# Side-chain substitutions in a minibinder against a transglutaminase domain-containing protein

The site on this gammaproteobacterial transglutaminase domain-containing protein posed a mixed chemical problem. Its largely helical surface placed leucines and a valine beside a glutamate, a lysine and other polar residues, so a binder had to cover nonpolar patches without stranding charged groups. The starting design was a 91-residue minibinder.

Target sequence: MSVWHDALENGLLPLEETGLYCDGMTYVISHLLRKADIPHRCYMGYVKDEKRGDLVAPHCWVEPEGDGDWIVDLRLRTWLGDDDEVPHAVFQLAGWSRFTYRG

Starting binder: SLKGKLMTLLYAIVYYEDKESLEKIYKEVEKILDELTKDDRFSKEELEKFRIKLKEKIENVEKGKDFAKDAFEFSMAVIAFIGFVLKIINN

The two are predicted to dock like this:
């Protein structure tokens, strides 16, 4: 994880205490990224756990633009479990081949 | 309630981008900090760290040298404070 993405993760993690669902979380994160002039896209779609066959839909997340296939998602573990095998916060999707994000 | 005040601050910091609104948000944060200083669930030392940091960030916004950067940094400091308080009261 790069220094920039680690800083982003550390700044956003406090939001997990808020009780926001993925849509409200995406809204808040997108506004913060706009304040920082960080280009990004917001997605609504689904996440599939290819190992278990589980589907999380509807689901919302944020993808900062740039190299590395980065995802910001603080709410996947709400549905799939608080488990270190489930991605969380700021991560590169390429490192998580078990999961498919479709938006 | 305290939780309601914190969520209102979160949405205010998300919605408002102008200097005057951020100064108003800072004043609300100061009021909350004063209340929490009287609450034994919270370390006075930790609260003072937040007070110093938030004052520094709002002062940078007021100076106006780089509003976008300074507003973002203030906003992130407020969010860190909100998360800190929520973590304690949710326990």
């Amino acid at each position: 994880m790069s220094v920039w993405h680690d800083a982003l993760e550390n700044g956003l993690l406090p939001l997990e205490e808020t009780g926001l669902y993925c849509d409200g979380m995406t809204y808040v994160i997108s506004h913060l990224l706009r304040k920082a002039d960080i280009p990004h896209r917001c997605y609504m779609g689904y996440v599939k756990d290819e190992k278990r066959g589980d589907l999380v839909a509807p689901h919302c997340w944020v993808e900062p633009e740039g190299d590395g296939d980065w995802i910001v998602d603080l709410r996947l573990r709400t549905w799939l479990g608080d488990d270190d095998e489930v991605p969380h916060a700021v991560f590169q999707l390429a490192g998580w081949s078990r999961f498919t994000y479709r938006g | 309630s305290l939780k309601g005040k914190l969520m209102t601050l979160l949405y205010a910091i998300v919605y408002y981008e102008d200097k005057e609104s951020l100064e108003k948000i800072y004043k609300e944060v100061e009021k909350i900090l004063d209340e929490l200083t009287k609450d034994d669930r919270f370390s006075k030392e930790e609260l003072e760290k937040f007070r110093i940091k938030l004052k520094e960030k709002i002062e940078n916004v007021e100076k106006g040298k780089d509003f976008a950067k300074d507003a973002f940094e203030f906003s992130m400091a407020v969010i860190a404070f909100i998360g800190f308080v929520l973590k304690i009261i949710n326990n």

All structures and binding outcomes here were predicted by computer, and none was measured. The binder met the target mainly through helices 1 and 4. Each design was made from, and compared with, the best design so far.

## F72->I, I79->K and L86->K

In binder helix 4, F72 rested on target K35 and A36, I79 on target L15 and L32, and L86 on target E17 and T18. Relative to the starting design, these substitutions were predicted to strongly disfavor complex formation. No reliable pose emerged. Placing a lysine charge against two leucines was one plausible cost.

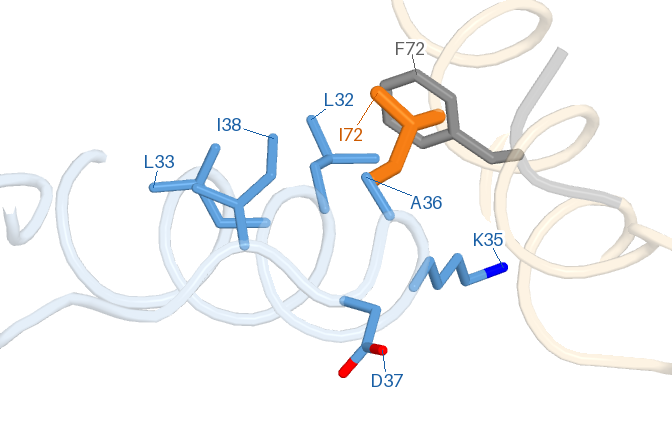
F72->I overlaid on the earlier pose near target L32, K35 and A36, with the old side chain gray, the new one orange and target residues blue. The close-ups each come from a single predicted structure, whose polar contacts are dashed; the description keeps to bonds found in a majority of the models.

## Y15->L, M76->L and K87->R

Y15 in binder helix 1 lay against target Y27. In helix 4, M76 touched target G11 and L32, and K87 touched target E17. The substitutions produced tighter predicted binding, and all three were carried forward.

Binder L15 now met target H31, L76 kept only G11, and R87 stayed on E17. Binder Y11 took over target Y27, while binder V14 reached target L32. This repacking may have seated the helices better, although no single substitution could be credited.

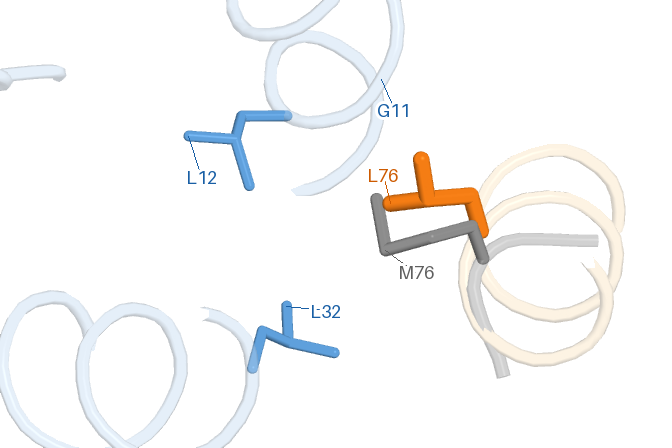
M76->L beside target G11, L12 and L32.

## L15->N and A80->Q

Binder L15 contacted target H31, and A80 in helix 4 only grazed target P14. The pair was predicted to be affinity-neutral and was not kept. N15 hydrogen-bonded to target Y27 and H31, while Q80 remained peripheral. Binder Y16 gained packing on target K35, but binder I13 lost its backbone hydrogen bond to that lysine. Gains and losses may have balanced.

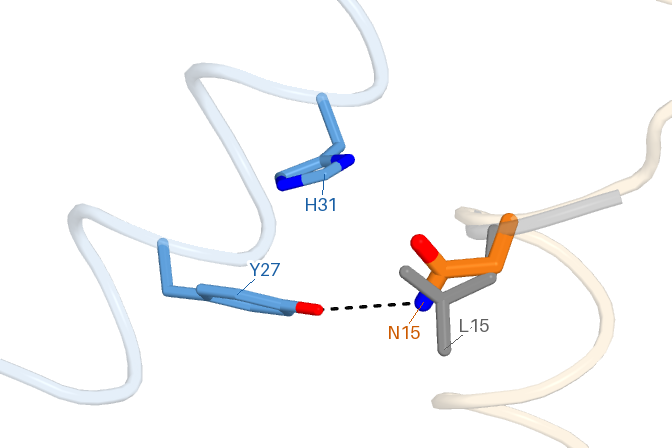
L15->N beside target Y27 and H31.

## F72->G, L86->I and R87->L

Binder F72 now covered target L32 and A36, L86 lay on target E17 and T18, and R87 met the same glutamate. With these substitutions installed, the design was predicted to be a far inferior binder, with no dependable pose. Glycine removed an aromatic ring and tends to weaken helices, while L87 removed a positive charge near the glutamate. Either could have contributed.

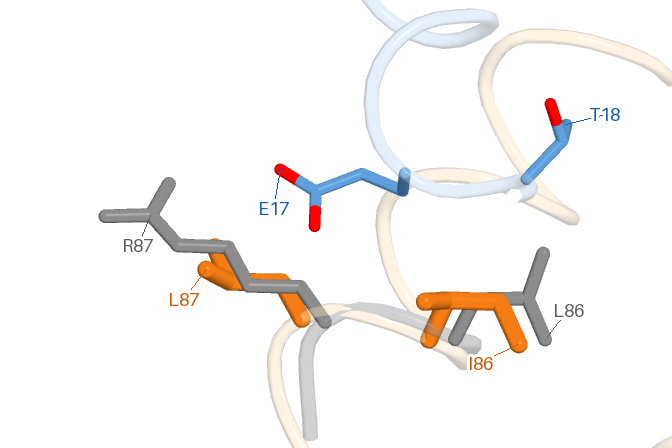
L86->I and R87->L overlaid on the earlier pose near target E17 and T18.

## M7->L and V14->S

In binder helix 1, M7 reached target T18 and L20, and V14 sat against target H31 and L32. The predicted effect on binding was negative. L7 only brushed L20, and S14 contacted V28 instead. Binder Y11 gained target V28 and binder A71 gained target K35, but these contacts apparently did not make up for the reach of methionine and the nonpolar bulk of valine.

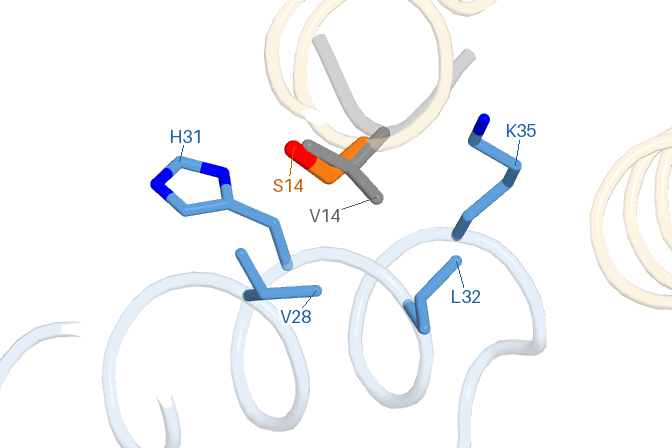
V14->S among target V28, H31, L32 and K35.

## L10->E and L86->T

L10 in binder helix 1 rested on target L15, and binder L86 on target E17 and T18. The substitutions seemed to strongly disfavor the modelled complex, which had no reliable pose. Burying a carboxylate beside leucine was probably costly, and threonine offered less packing surface at position 86.

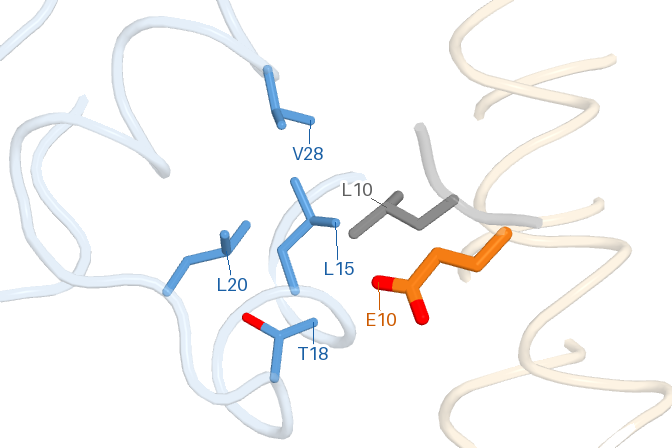
L10->E near target L15, T18, L20 and V28.

## E17->D and L86->Q

The binder's own E17, in a loop, touched target K35, while binder L86 covered target E17 and T18. The pair produced much looser predicted binding. The shorter D17 scarcely reached K35. Q86 kept target E17 but lost T18, as did binder M7, suggesting that uncovering this threonine was part of the penalty.

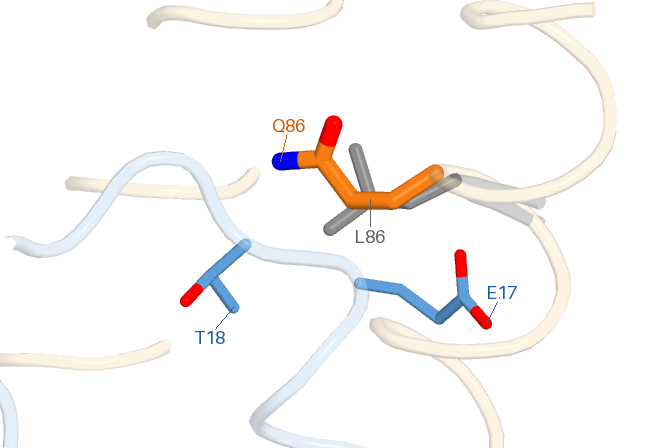
L86->Q beside target E17 and T18.

## L10->E, L15->M and L86->K

Binder L10 contacted target L15, binder L15 contacted target H31, and binder L86 contacted target E17 and T18. The set was predicted to be strongly affinity-reducing and gave no trustworthy pose. Although lysine could in principle pair with the target glutamate, two nonpolar contact residues had become charged, which likely outweighed any attraction.

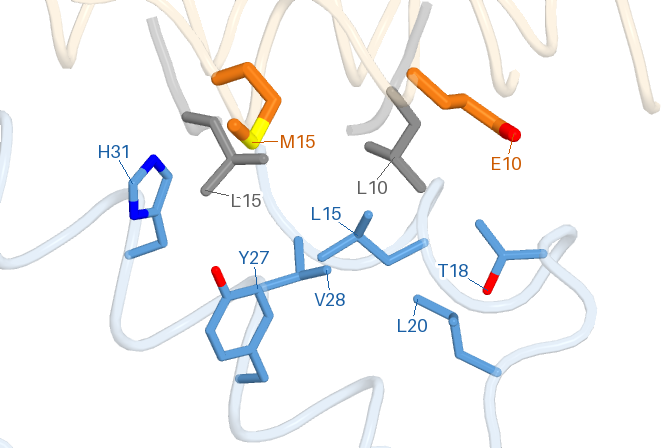
L10->E and L15->M near target L15, T18, Y27 and H31.

## V29->I and I58->L

Binder V29 in helix 2 and I58 in helix 3 had no persistent contact with the target. With both substitutions installed, the design was predicted to be a superior binder, and it became the best design so far. Neither new residue contacted the target steadily, but binder R87 gained a salt bridge to target E17. Altered packing within the binder may have adjusted helix 4, though the contacts did not establish this.

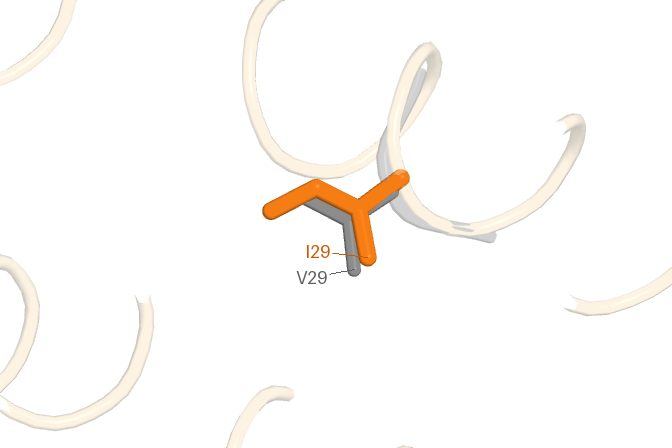
V29->I, with no target residue close enough to be drawn.

## I79->L and G83->A

Binder I79 bridged target L15 and L32, while G83, one helical turn away, lay lightly against target P14 and E17. The predicted effect on binding was strongly negative.

L79 traded target L32 for P14, and A83 pressed on target P14 and E17. In helix 1, binder V14 gained target V28, but binder M7, L10 and L15 lost target T18, L15 and H31, respectively. The added methyl group or the changed branching may have levered the binder out of position.

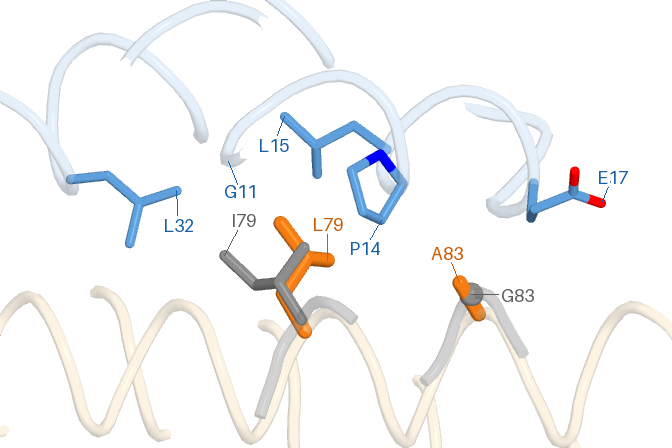
I79->L and G83->A near target P14, L15, E17 and L32.

## L10->F, S75->G and I79->Y

Binder L10 lay on target L15 and V28, S75 in helix 4 skimmed target L32 and K35, and I79 sat on target L15 and L32. The substitutions were predicted to strongly disfavor complex formation, leaving no credible pose. Two aromatic rings may have crowded target L15, and glycine may have loosened the helix.

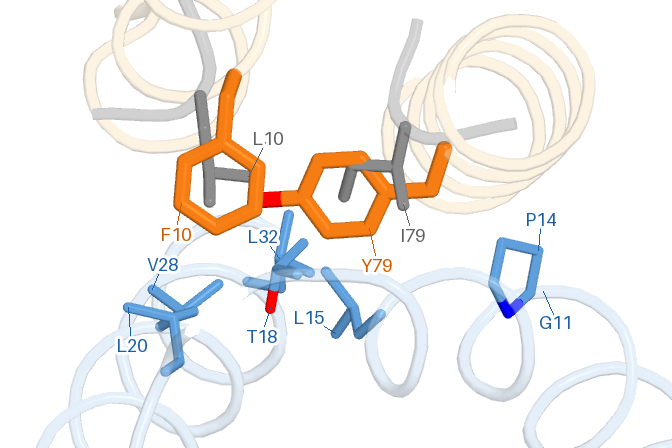
I79->Y and L10->F around target L15, V28 and L32.

## G83->K and R87->N

Binder G83 made only marginal contact with target P14 and E17, and R87 formed the salt bridge to that glutamate. The pair produced much looser predicted binding, without a reliable pose. Asparagine could not supply the ion pair, and lysine, like alanine earlier, may have needed more room than position 83 allowed.

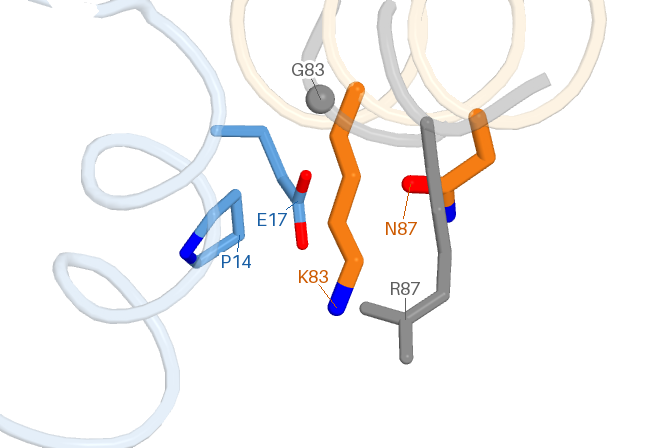
G83->K and R87->N near target P14 and E17.

## I79->F and R87->I

Binder I79 was seated on target L15 and L32, and R87 was paired with target E17. The combination was predicted to be strongly affinity-reducing, and its pose was unresolved. It removed the salt bridge and put a rigid ring where a compact branched side chain had fitted, so either change could have been responsible.

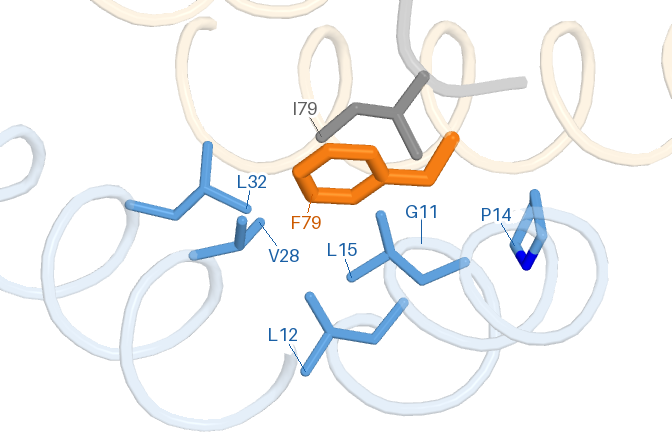
I79->F overlaid on the earlier pose near target G11, L15 and L32.

## I79->F and N90->K

Binder I79 contacted target L15 and L32, while N90, near the end of helix 4, hydrogen-bonded to the backbone of target E17. This design was predicted to be a far inferior binder and had no dependable pose. Because R87 was intact this time, suspicion fell more heavily on F79, although replacing N90 remained a possible cause.

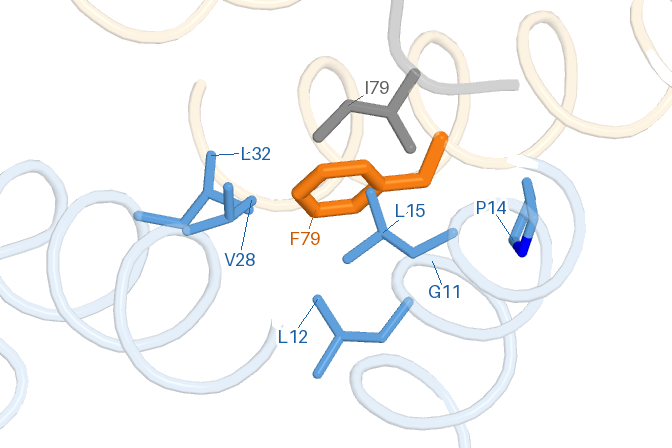
I79->F overlaid on the earlier pose among target P14, L15, V28 and L32.

## M7->Q, A68->Y and I79->V

Binder M7 touched target T18 and L20, A68 in helix 4 grazed target K35, and I79 spanned target L15 and L32. The predicted effect on binding was negative. Q7 barely reached L20, Y68 stayed marginal, and V79 kept L15 but lost L32. Thinner nonpolar packing was the likely reason.

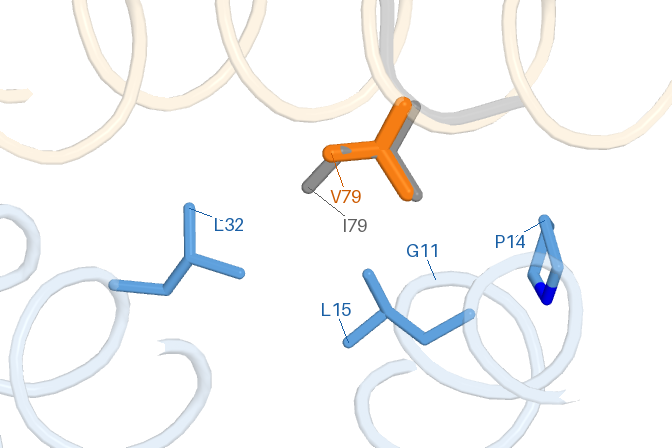
I79->V near target G11, P14, L15 and L32.

## L86->H and N90->Q

Binder L86 covered target E17 and T18, and N90 bonded to the backbone of that glutamate. The substitutions were predicted to strongly disfavor complex formation, and no reliable pose was found. Histidine may have fitted poorly in place of leucine, and the longer glutamine may have misplaced the amide.

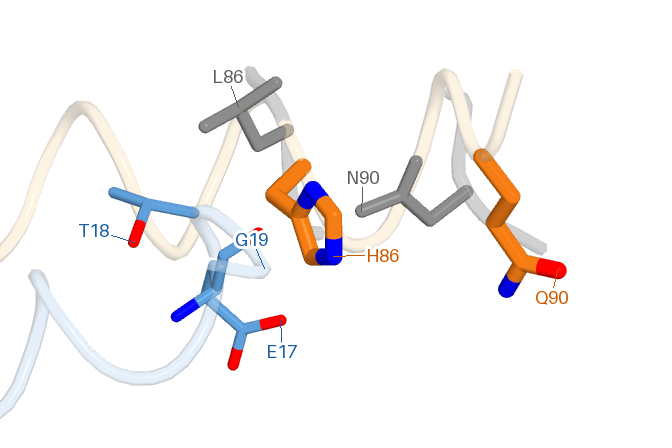
L86->H and N90->Q overlaid on the earlier pose near target E17, T18 and G19.

## The best design and the preferences of the site

The best design overall carried Y15->L, V29->I, I58->L, M76->L and K87->R. It was predicted to bind far better than the starting design, with a confidently modelled interface.

Final binder: SLKGKLMTLLYAIVLYEDKESLEKIYKEIEKILDELTKDDRFSKEELEKFRIKLKEKLENVEKGKDFAKDAFEFSLAVIAFIGFVLRIINN

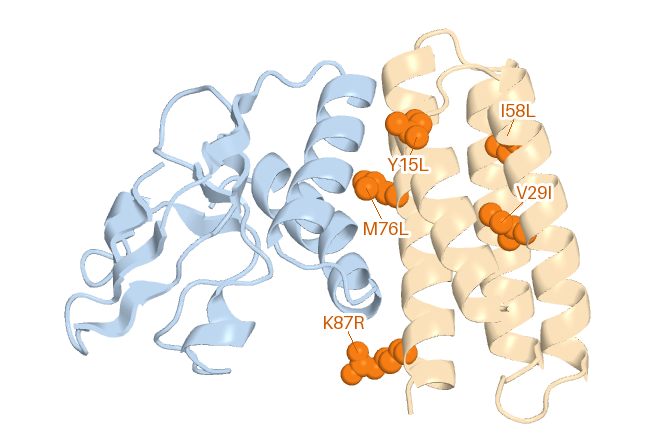
The final complex, with the target pale blue, the binder pale orange and the side chains that differ from the start as orange spheres.

The predictions favored closely fitted nonpolar side chains, although substitutions were always tested in groups, so preferences at single positions remained inferences. In binder helix 4, these were isoleucine at 79 across target L15 and L32, leucine at 86 on target E17 and T18, and phenylalanine at 72 on target L32 and A36. Every design that replaced one of these fared worse, even with a close isomer. In helix 1, the favored set was a long methionine at 7, leucine at 10 and valine at 14, covering target L15, T18, L20, V28, H31 and L32.

Polar contacts flanked this patch. Binder R87 and N90 engaged target E17, and the backbone at binder I13 and Y16 bonded to target K35. Binder positions 15 and 80 tolerated amides when changed together. The predictions argued against charges at binder positions 10, 79 and 86, aromatic rings at 79, an uncharged residue at 87, and anything larger than glycine at 83.